# Designing a minibinder against a QdtA cupin domain protein

The target is a sugar 3,4-ketoisomerase QdtA cupin domain-containing protein from the Patescibacteria group, possibly a single domain of it. The site lies mostly on strands, with adjoining loops, and mixes aromatic and charged side chains.

Target sequence: MLEKFYYKNTLIAIRITRFSKGSVPHTEPQEPLGLLTLGHPKGSYLKAHIHRPKKRITNQRLQECFVVKKGKVRVDLYGPDKKFFKYLYLKQGQALLTVNGGHGFHILEDCEIFEVKNGPYIEDKDFIEVSEHKT

Starting minibinder, 63 residues: MTKEEALLAIFKQMAKELGVKLTDKEYDAHLDEMKGYGITDAEQIIDNFKEYLEYKKEEQAAQ

Here is the predicted structure of the unmutated complex.
Amino acid sequence: MLEKFYYKNTLIAIRITRFSKGSVPHTEPQEPLGLLTLGHPKGSYLKAHIHRPKKRITNQRLQECFVVKKGKVRVDLYGPDKKFFKYLYLKQGQALLTVNGGHGFHILEDCEIFEVKNGPYIEDKDFIEVSEHKT
Amino acid sequence: MTKEEALLAIFKQMAKELGVKLTDKEYDAHLDEMKGYGITDAEQIIDNFKEYLEYKKEEQAAQ
């Protein structure tokens, strides 16, 4: 199952919890981080190939894909204005693609997570302060 | 009935429909957390609670 999370009509993240049959793209072709799911039965053959070198230039925000190998996490989602709007959970075998806004992770069990992001690496973190509520 | 009392009633019904057992402290903790983030919209509060319930449902089923 594929779920999209919006903040004020801006797409922030996509959670993938189950695969559809076949090779399914989930991102627009121009996105710097392309995400597809591959769900194929035993006995399938996906043809061997190489990708010819091509000049690829992107001028878009950093995007990250998190794939949980082991454990459980809660992910807090923020809009581009640094305002919290949603939290969600990820467990083993689930993935989250972040395309905008911010995010924070609460580790609920000892975890192992693949994090894939578009490059190159640049120190660009802008940390979000968590506000306390008043009554 | 206050907004908080109405939300608590909704939370308890949602938990009951999903077969999820929560303590009164857990219901209150969700409201407190939403207040801490400055979230006042009822639909947003309920939507986040739905995530919590689905998580707890799977946690309780795994035990």

All structures and mutation effects here come from computational prediction, not measurement.

The binder meets the target through helices 2 and 3 and the loop between them. Each round mutates the parent, the best design so far, and only a mutation that ranks higher is carried forward.

## Round 1: Asn48→Leu

Q: What happens with Asn48→Leu in binder helix 3?

A: Predicted binding is greatly reduced. Asn48 hydrogen-bonds to the backbone of target Phe85 and Tyr87 and rests against Lys86 and Tyr87. With leucine, the binder cannot be placed reliably. The likely reason is that a nonpolar side chain cannot make those backbone bonds.

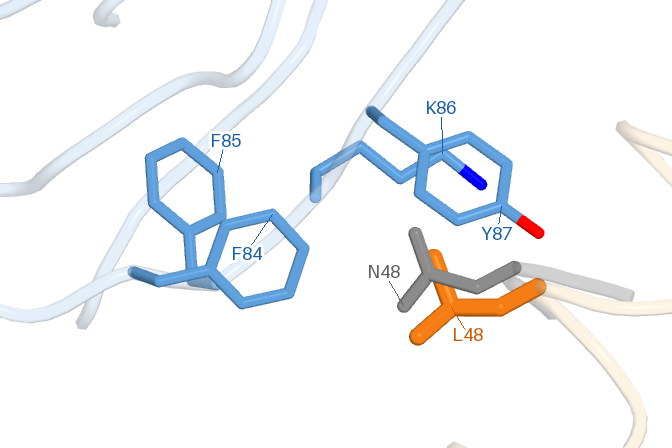
Asn48→Leu, with the old side chain gray, the new one orange, and target Phe84, Phe85, Lys86 and Tyr87 blue. Only one of the repeated predictions is pictured each time, with dashes for its possible hydrogen bonds; the description keeps to bonds found in a majority of the models.

## Round 2: Lys12→Arg

Q: How does Lys12→Arg in helix 1 fare?

A: Predicted binding is essentially unchanged. Both side chains are positive, and neither keeps in contact with the target.

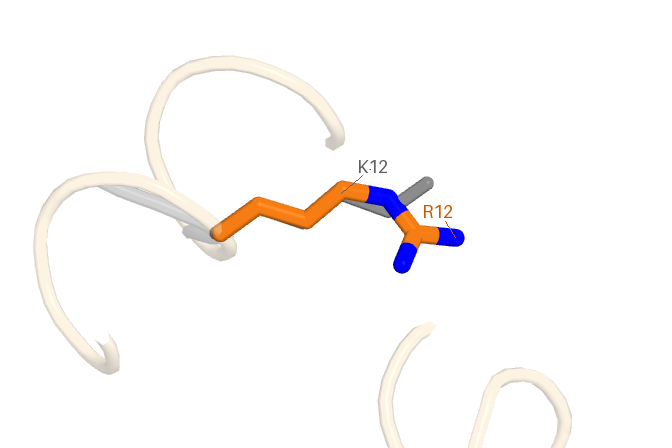
Lys12→Arg, with no target residue near enough to show.

## Round 3: Phe49→Leu

Q: What does Phe49→Leu do in helix 3?

A: It ranks about level with the parent. Phe49 has no lasting target contact, and leucine only grazes target Tyr87. Elsewhere, binder Glu51 gains a hydrogen bond to the backbone of target Tyr89 while binder His30 loses its packing against Tyr87, shifts with no evident net effect.

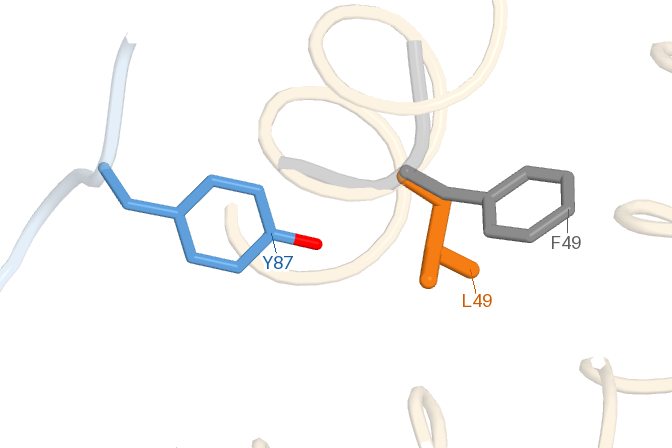
Phe49→Leu beside target Tyr87.

## Round 4: Tyr55→Met

Q: What follows from Tyr55→Met in helix 3?

A: The modelled interaction holds steady. Tyrosine lies against target Tyr89 and Leu108, whereas methionine keeps only Tyr89, and binder Glu59 gains a salt bridge to target Lys72. An aromatic ring appears optional here.

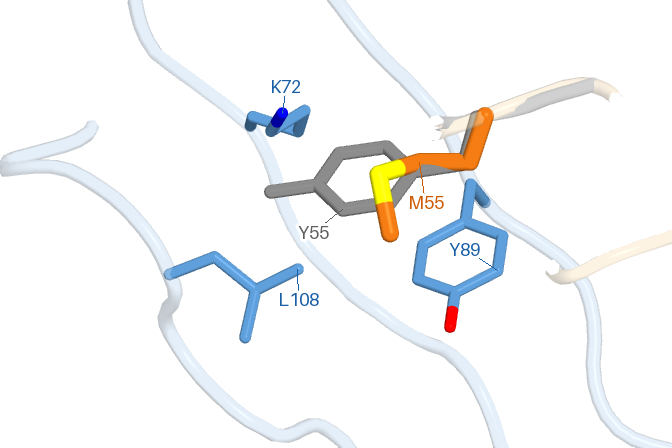
Tyr55→Met with target Lys72, Tyr89 and Leu108.

## Round 5: Ile39→Val

Q: How does Ile39→Val in the binder's loop compare?

A: It ranks higher and becomes the parent. Both side chains sit against target Phe84. Binder Tyr37 gains a hydrogen bond to target Arg74, while binder Glu51 gains one to the Tyr89 backbone and no longer lies near the like-charged target Glu3. The smaller valine may let the helices settle more favorably.

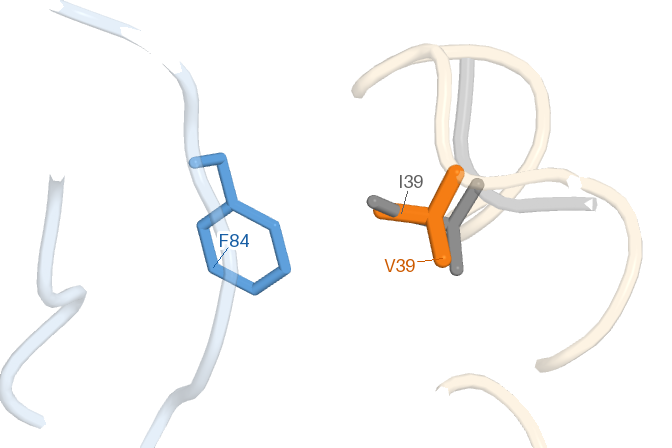
Ile39→Val beside target Phe84.

## Round 6: Tyr55→Trp

Q: What is the effect of Tyr55→Trp in helix 3?

A: There is no clear predicted gain or loss. The larger ring retains target Tyr89 and Leu108 and also reaches Lys72, so extra contact alone seems insufficient.

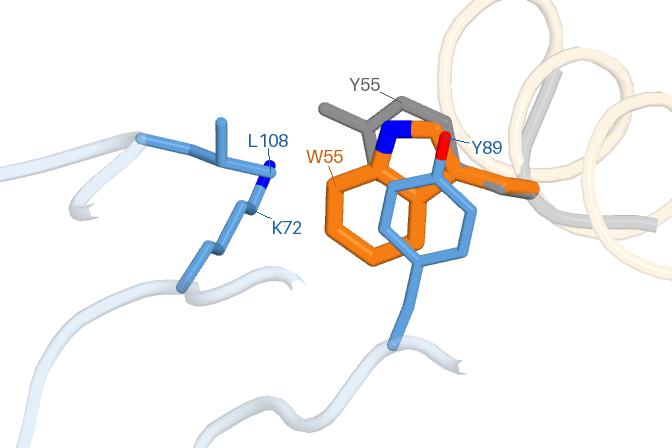
Tyr55→Trp with target Lys72, Tyr89 and Leu108.

## Round 7: Gln44→Ile

Q: What happens with Gln44→Ile in helix 3?

A: Predicted binding improves, and Ile44 joins Val39 in the parent. Glutamine touches target Phe85 and hydrogen-bonds to its backbone. Isoleucine keeps only the packing, and binder Tyr55 loses touch with target Leu108. A hydrophobic neighbor for Phe85 may be worth more than that hydrogen bond.

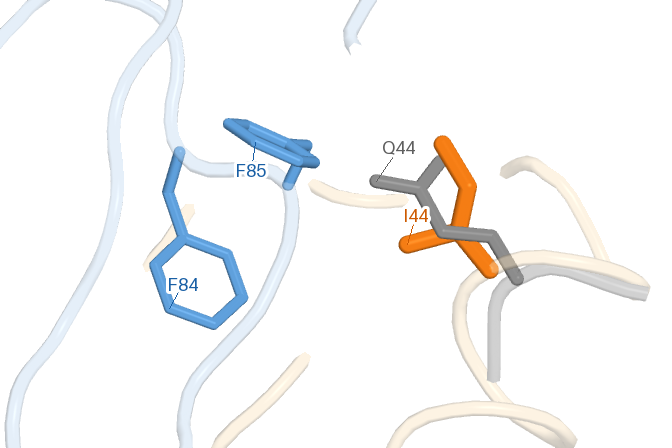
Gln44→Ile near target Phe84 and Phe85.

## Round 8: His30→Phe

Q: How does His30→Phe in helix 2 fare?

A: The design ranks lower. Histidine both leans on target Tyr87 and hydrogen-bonds to it, while phenylalanine merely brushes it. The backbone hydrogen bond between binder Asn48 and Tyr87 also goes. A ring without polar atoms seems a poorer partner here.

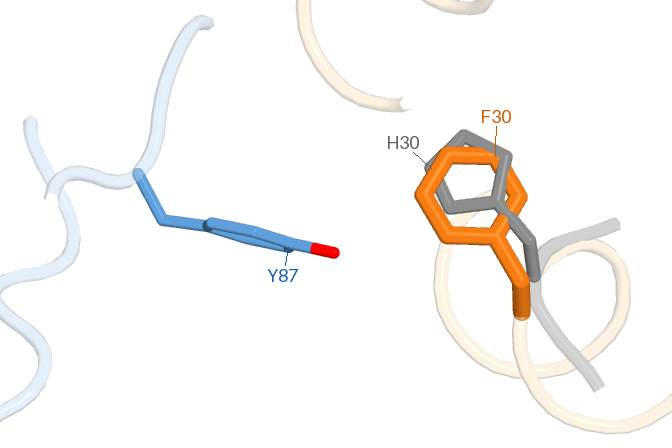
His30→Phe beside target Tyr87.

## Round 9: Tyr37→Gln

Q: What does Tyr37→Gln do in helix 2?

A: The modelled interaction gets weaker. Tyrosine hydrogen-bonds to target Arg74 and Asp76 and contacts Phe84, Val130 and His133. Glutamine retains only Asp76 and Phe84, probably because it lacks the ring's reach and breadth. Binder Glu33 also ends up near the like-charged Asp76.

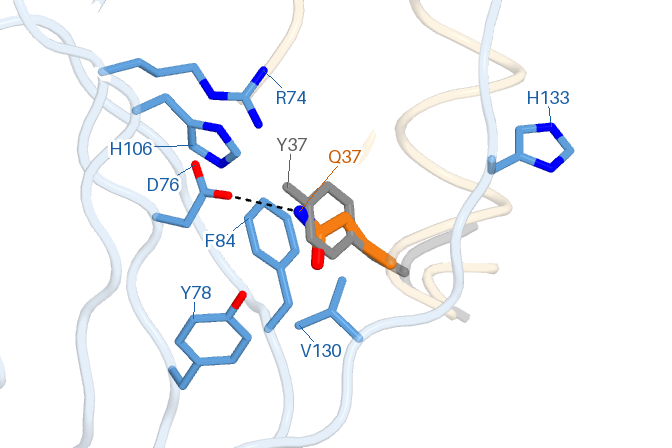
Tyr37→Gln with target residues including Arg74, Asp76, Phe84, Val130 and His133.

## Round 10: Met34→Trp

Q: What follows from Met34→Trp in helix 2?

A: The result is a predicted loss. Either residue contacts target Phe84 and Tyr87, but with tryptophan, binder His30 loses its packing against Tyr87 and binder Asp47 loses its backbone hydrogen bond to target Lys86. The bulky ring may disturb a fit that flexible methionine allows.

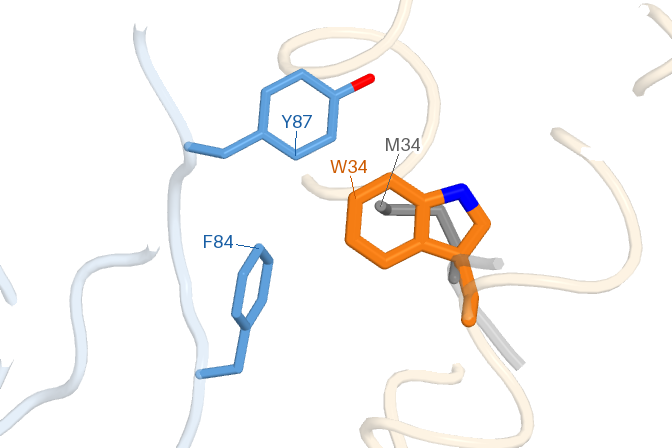
Met34→Trp with target Phe84 and Tyr87.

## Round 11: Glu33→Tyr

Q: How does Glu33→Tyr in helix 2 compare?

A: It ranks worse than the parent. Glutamate's salt bridge to target Arg74 gives way to a hydrogen bond, with packing against Arg74, Tyr87 and Thr135. The backbone bond between binder Asn48 and target Tyr87 is lost too. The added surface apparently does not repay these losses.

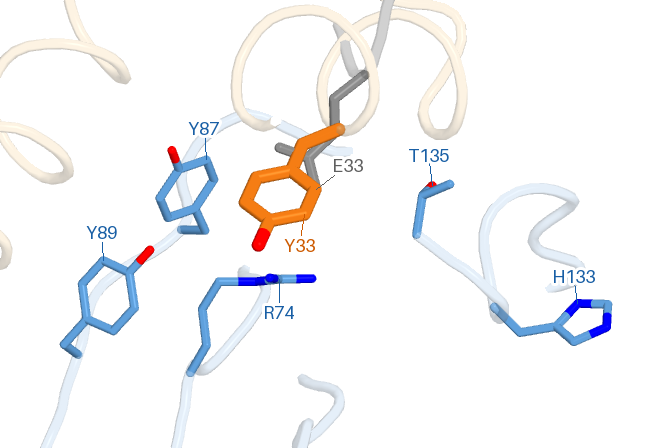
Glu33→Tyr with target Arg74, Tyr87, Tyr89, His133 and Thr135.

## Round 12: Asp47→Asn

Q: What is the effect of Asp47→Asn in helix 3?

A: Predicted binding stays about the same. Neutral asparagine gives up the salt bridge to target Lys86 but preserves the backbone hydrogen bond to it, suggesting that this charge is dispensable.

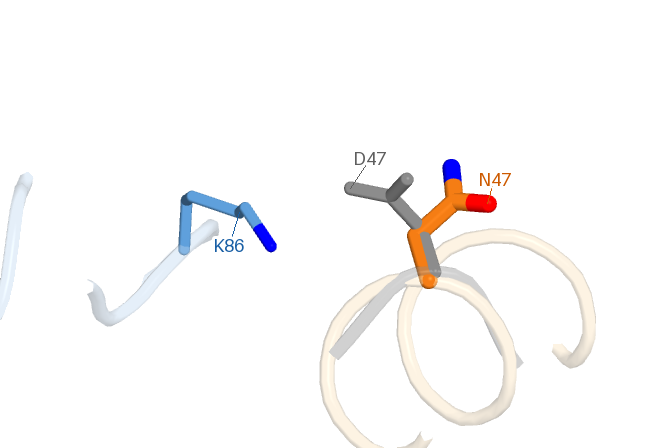
Asp47→Asn beside target Lys86.

## Round 13: Leu18→Lys

Q: What happens with Leu18→Lys in helix 1?

A: The ranking hardly moves. Neither residue consistently reaches the target, which probably explains why the added charge matters little.

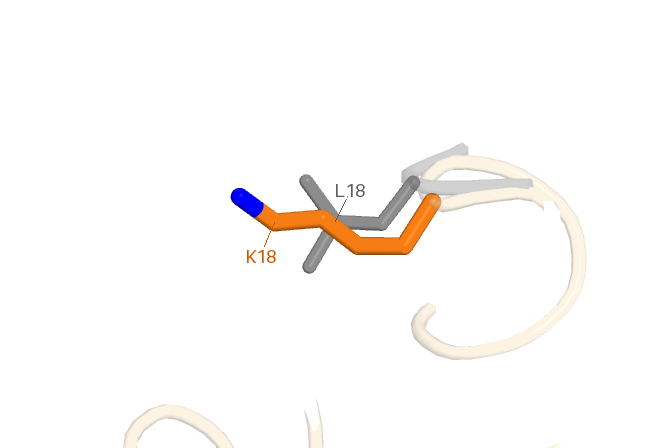
Leu18→Lys, with no target residue within drawing distance.

## Round 14: Tyr55→His

Q: How does Tyr55→His in helix 3 fare?

A: The modelled interaction gets stronger, and His55 is carried forward. In this parent, tyrosine contacts only target Tyr89, and histidine adds Lys72. Tryptophan also reaches Lys72 in round 6 without a gain, so the contacts do not fully explain the result.

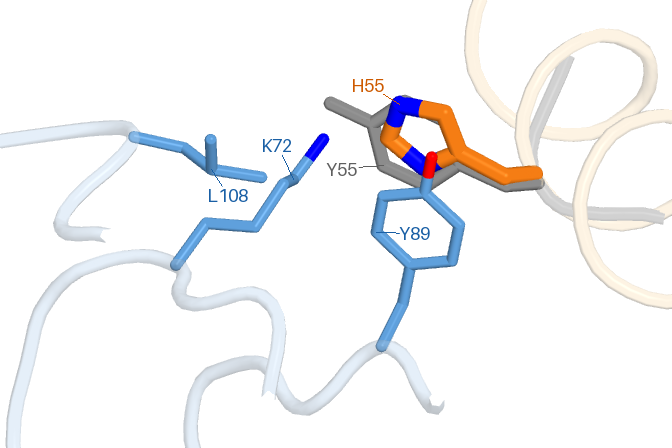
Tyr55→His with target Lys72, Tyr89 and Leu108.

## Round 15: Tyr37→Ile

Q: What does Tyr37→Ile do in helix 2?

A: Predicted binding is reduced. Isoleucine still meets target Phe84 but loses Val130 and the hydrogen bonds to Arg74 and Asp76. Together with the glutamine result, this suggests that the position favors both a broad ring and a polar tip.

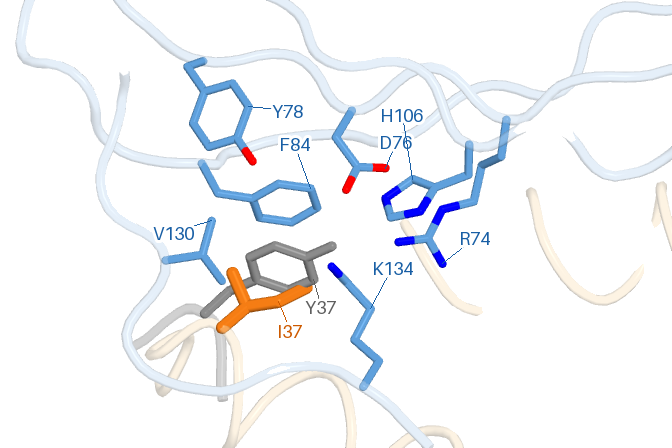
Tyr37→Ile with target residues including Arg74, Asp76, Phe84 and Val130.

## Round 16: Val39→His

Q: What follows from Val39→His in the binder's loop?

A: It brings a large predicted loss. Histidine keeps valine's contact with target Phe84 and adds a hydrogen bond to its backbone, but binder Ile44 comes away from target Phe85. Since valine also outranks isoleucine, a plausible reading is that this spot has little room.

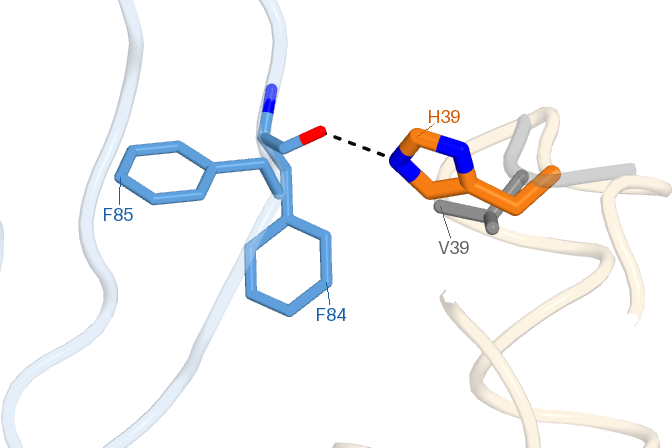
Val39→His near target Phe84 and Phe85.

## The final design: Ile39→Val, Gln44→Ile and Tyr55→His

The best design is the one from round 14, which carries these three mutations. It ranks far higher than the start, and its interface is predicted with confidence.

Final sequence: MTKEEALLAIFKQMAKELGVKLTDKEYDAHLDEMKGYGVTDAEIIIDNFKEYLEHKKEEQAAQ

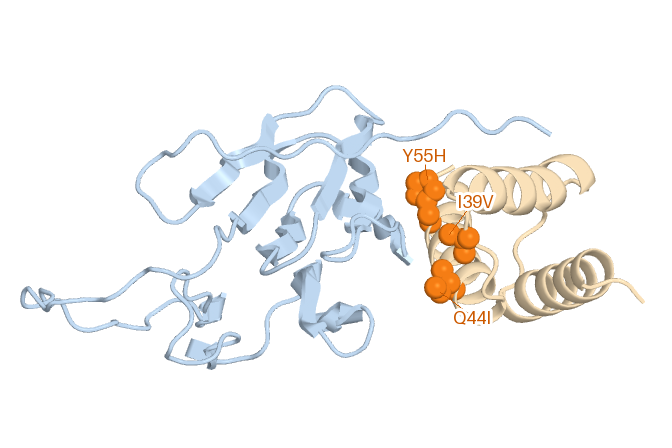
The final complex, with the target pale blue, the binder pale orange, and the mutated side chains Val39, Ile44 and His55 as orange spheres.

## What this target wants from a binder

At the center, the predictions favor binder Asn48, whose amide bonds to the backbone of target Phe85 and Tyr87. Around it, they favor modestly sized hydrophobic side chains: Met34 against target Phe84 and Tyr87, Val39 against Phe84, and Ile44 against Phe85. Binder Tyr52, never varied, also meets Tyr87.

On helix 2, they favor Tyr37 bonding to target Arg74 and Asp76, and acidic Glu33 facing Arg74. On helix 3, they prefer His55 beside target Lys72 and Tyr89. Binder Glu51 and Glu58 form salt bridges to target Arg15 and Lys91 respectively, though their importance is untested. The mutations tried at binder positions 12, 18, 47 and 49 make little difference.

The predictions argue most strongly against nonpolar leucine at binder position 48 and the larger, polar histidine at 39. They also disfavor bulky tryptophan at 34, phenylalanine at 30, tyrosine at 33, and glutamine or isoleucine at 37.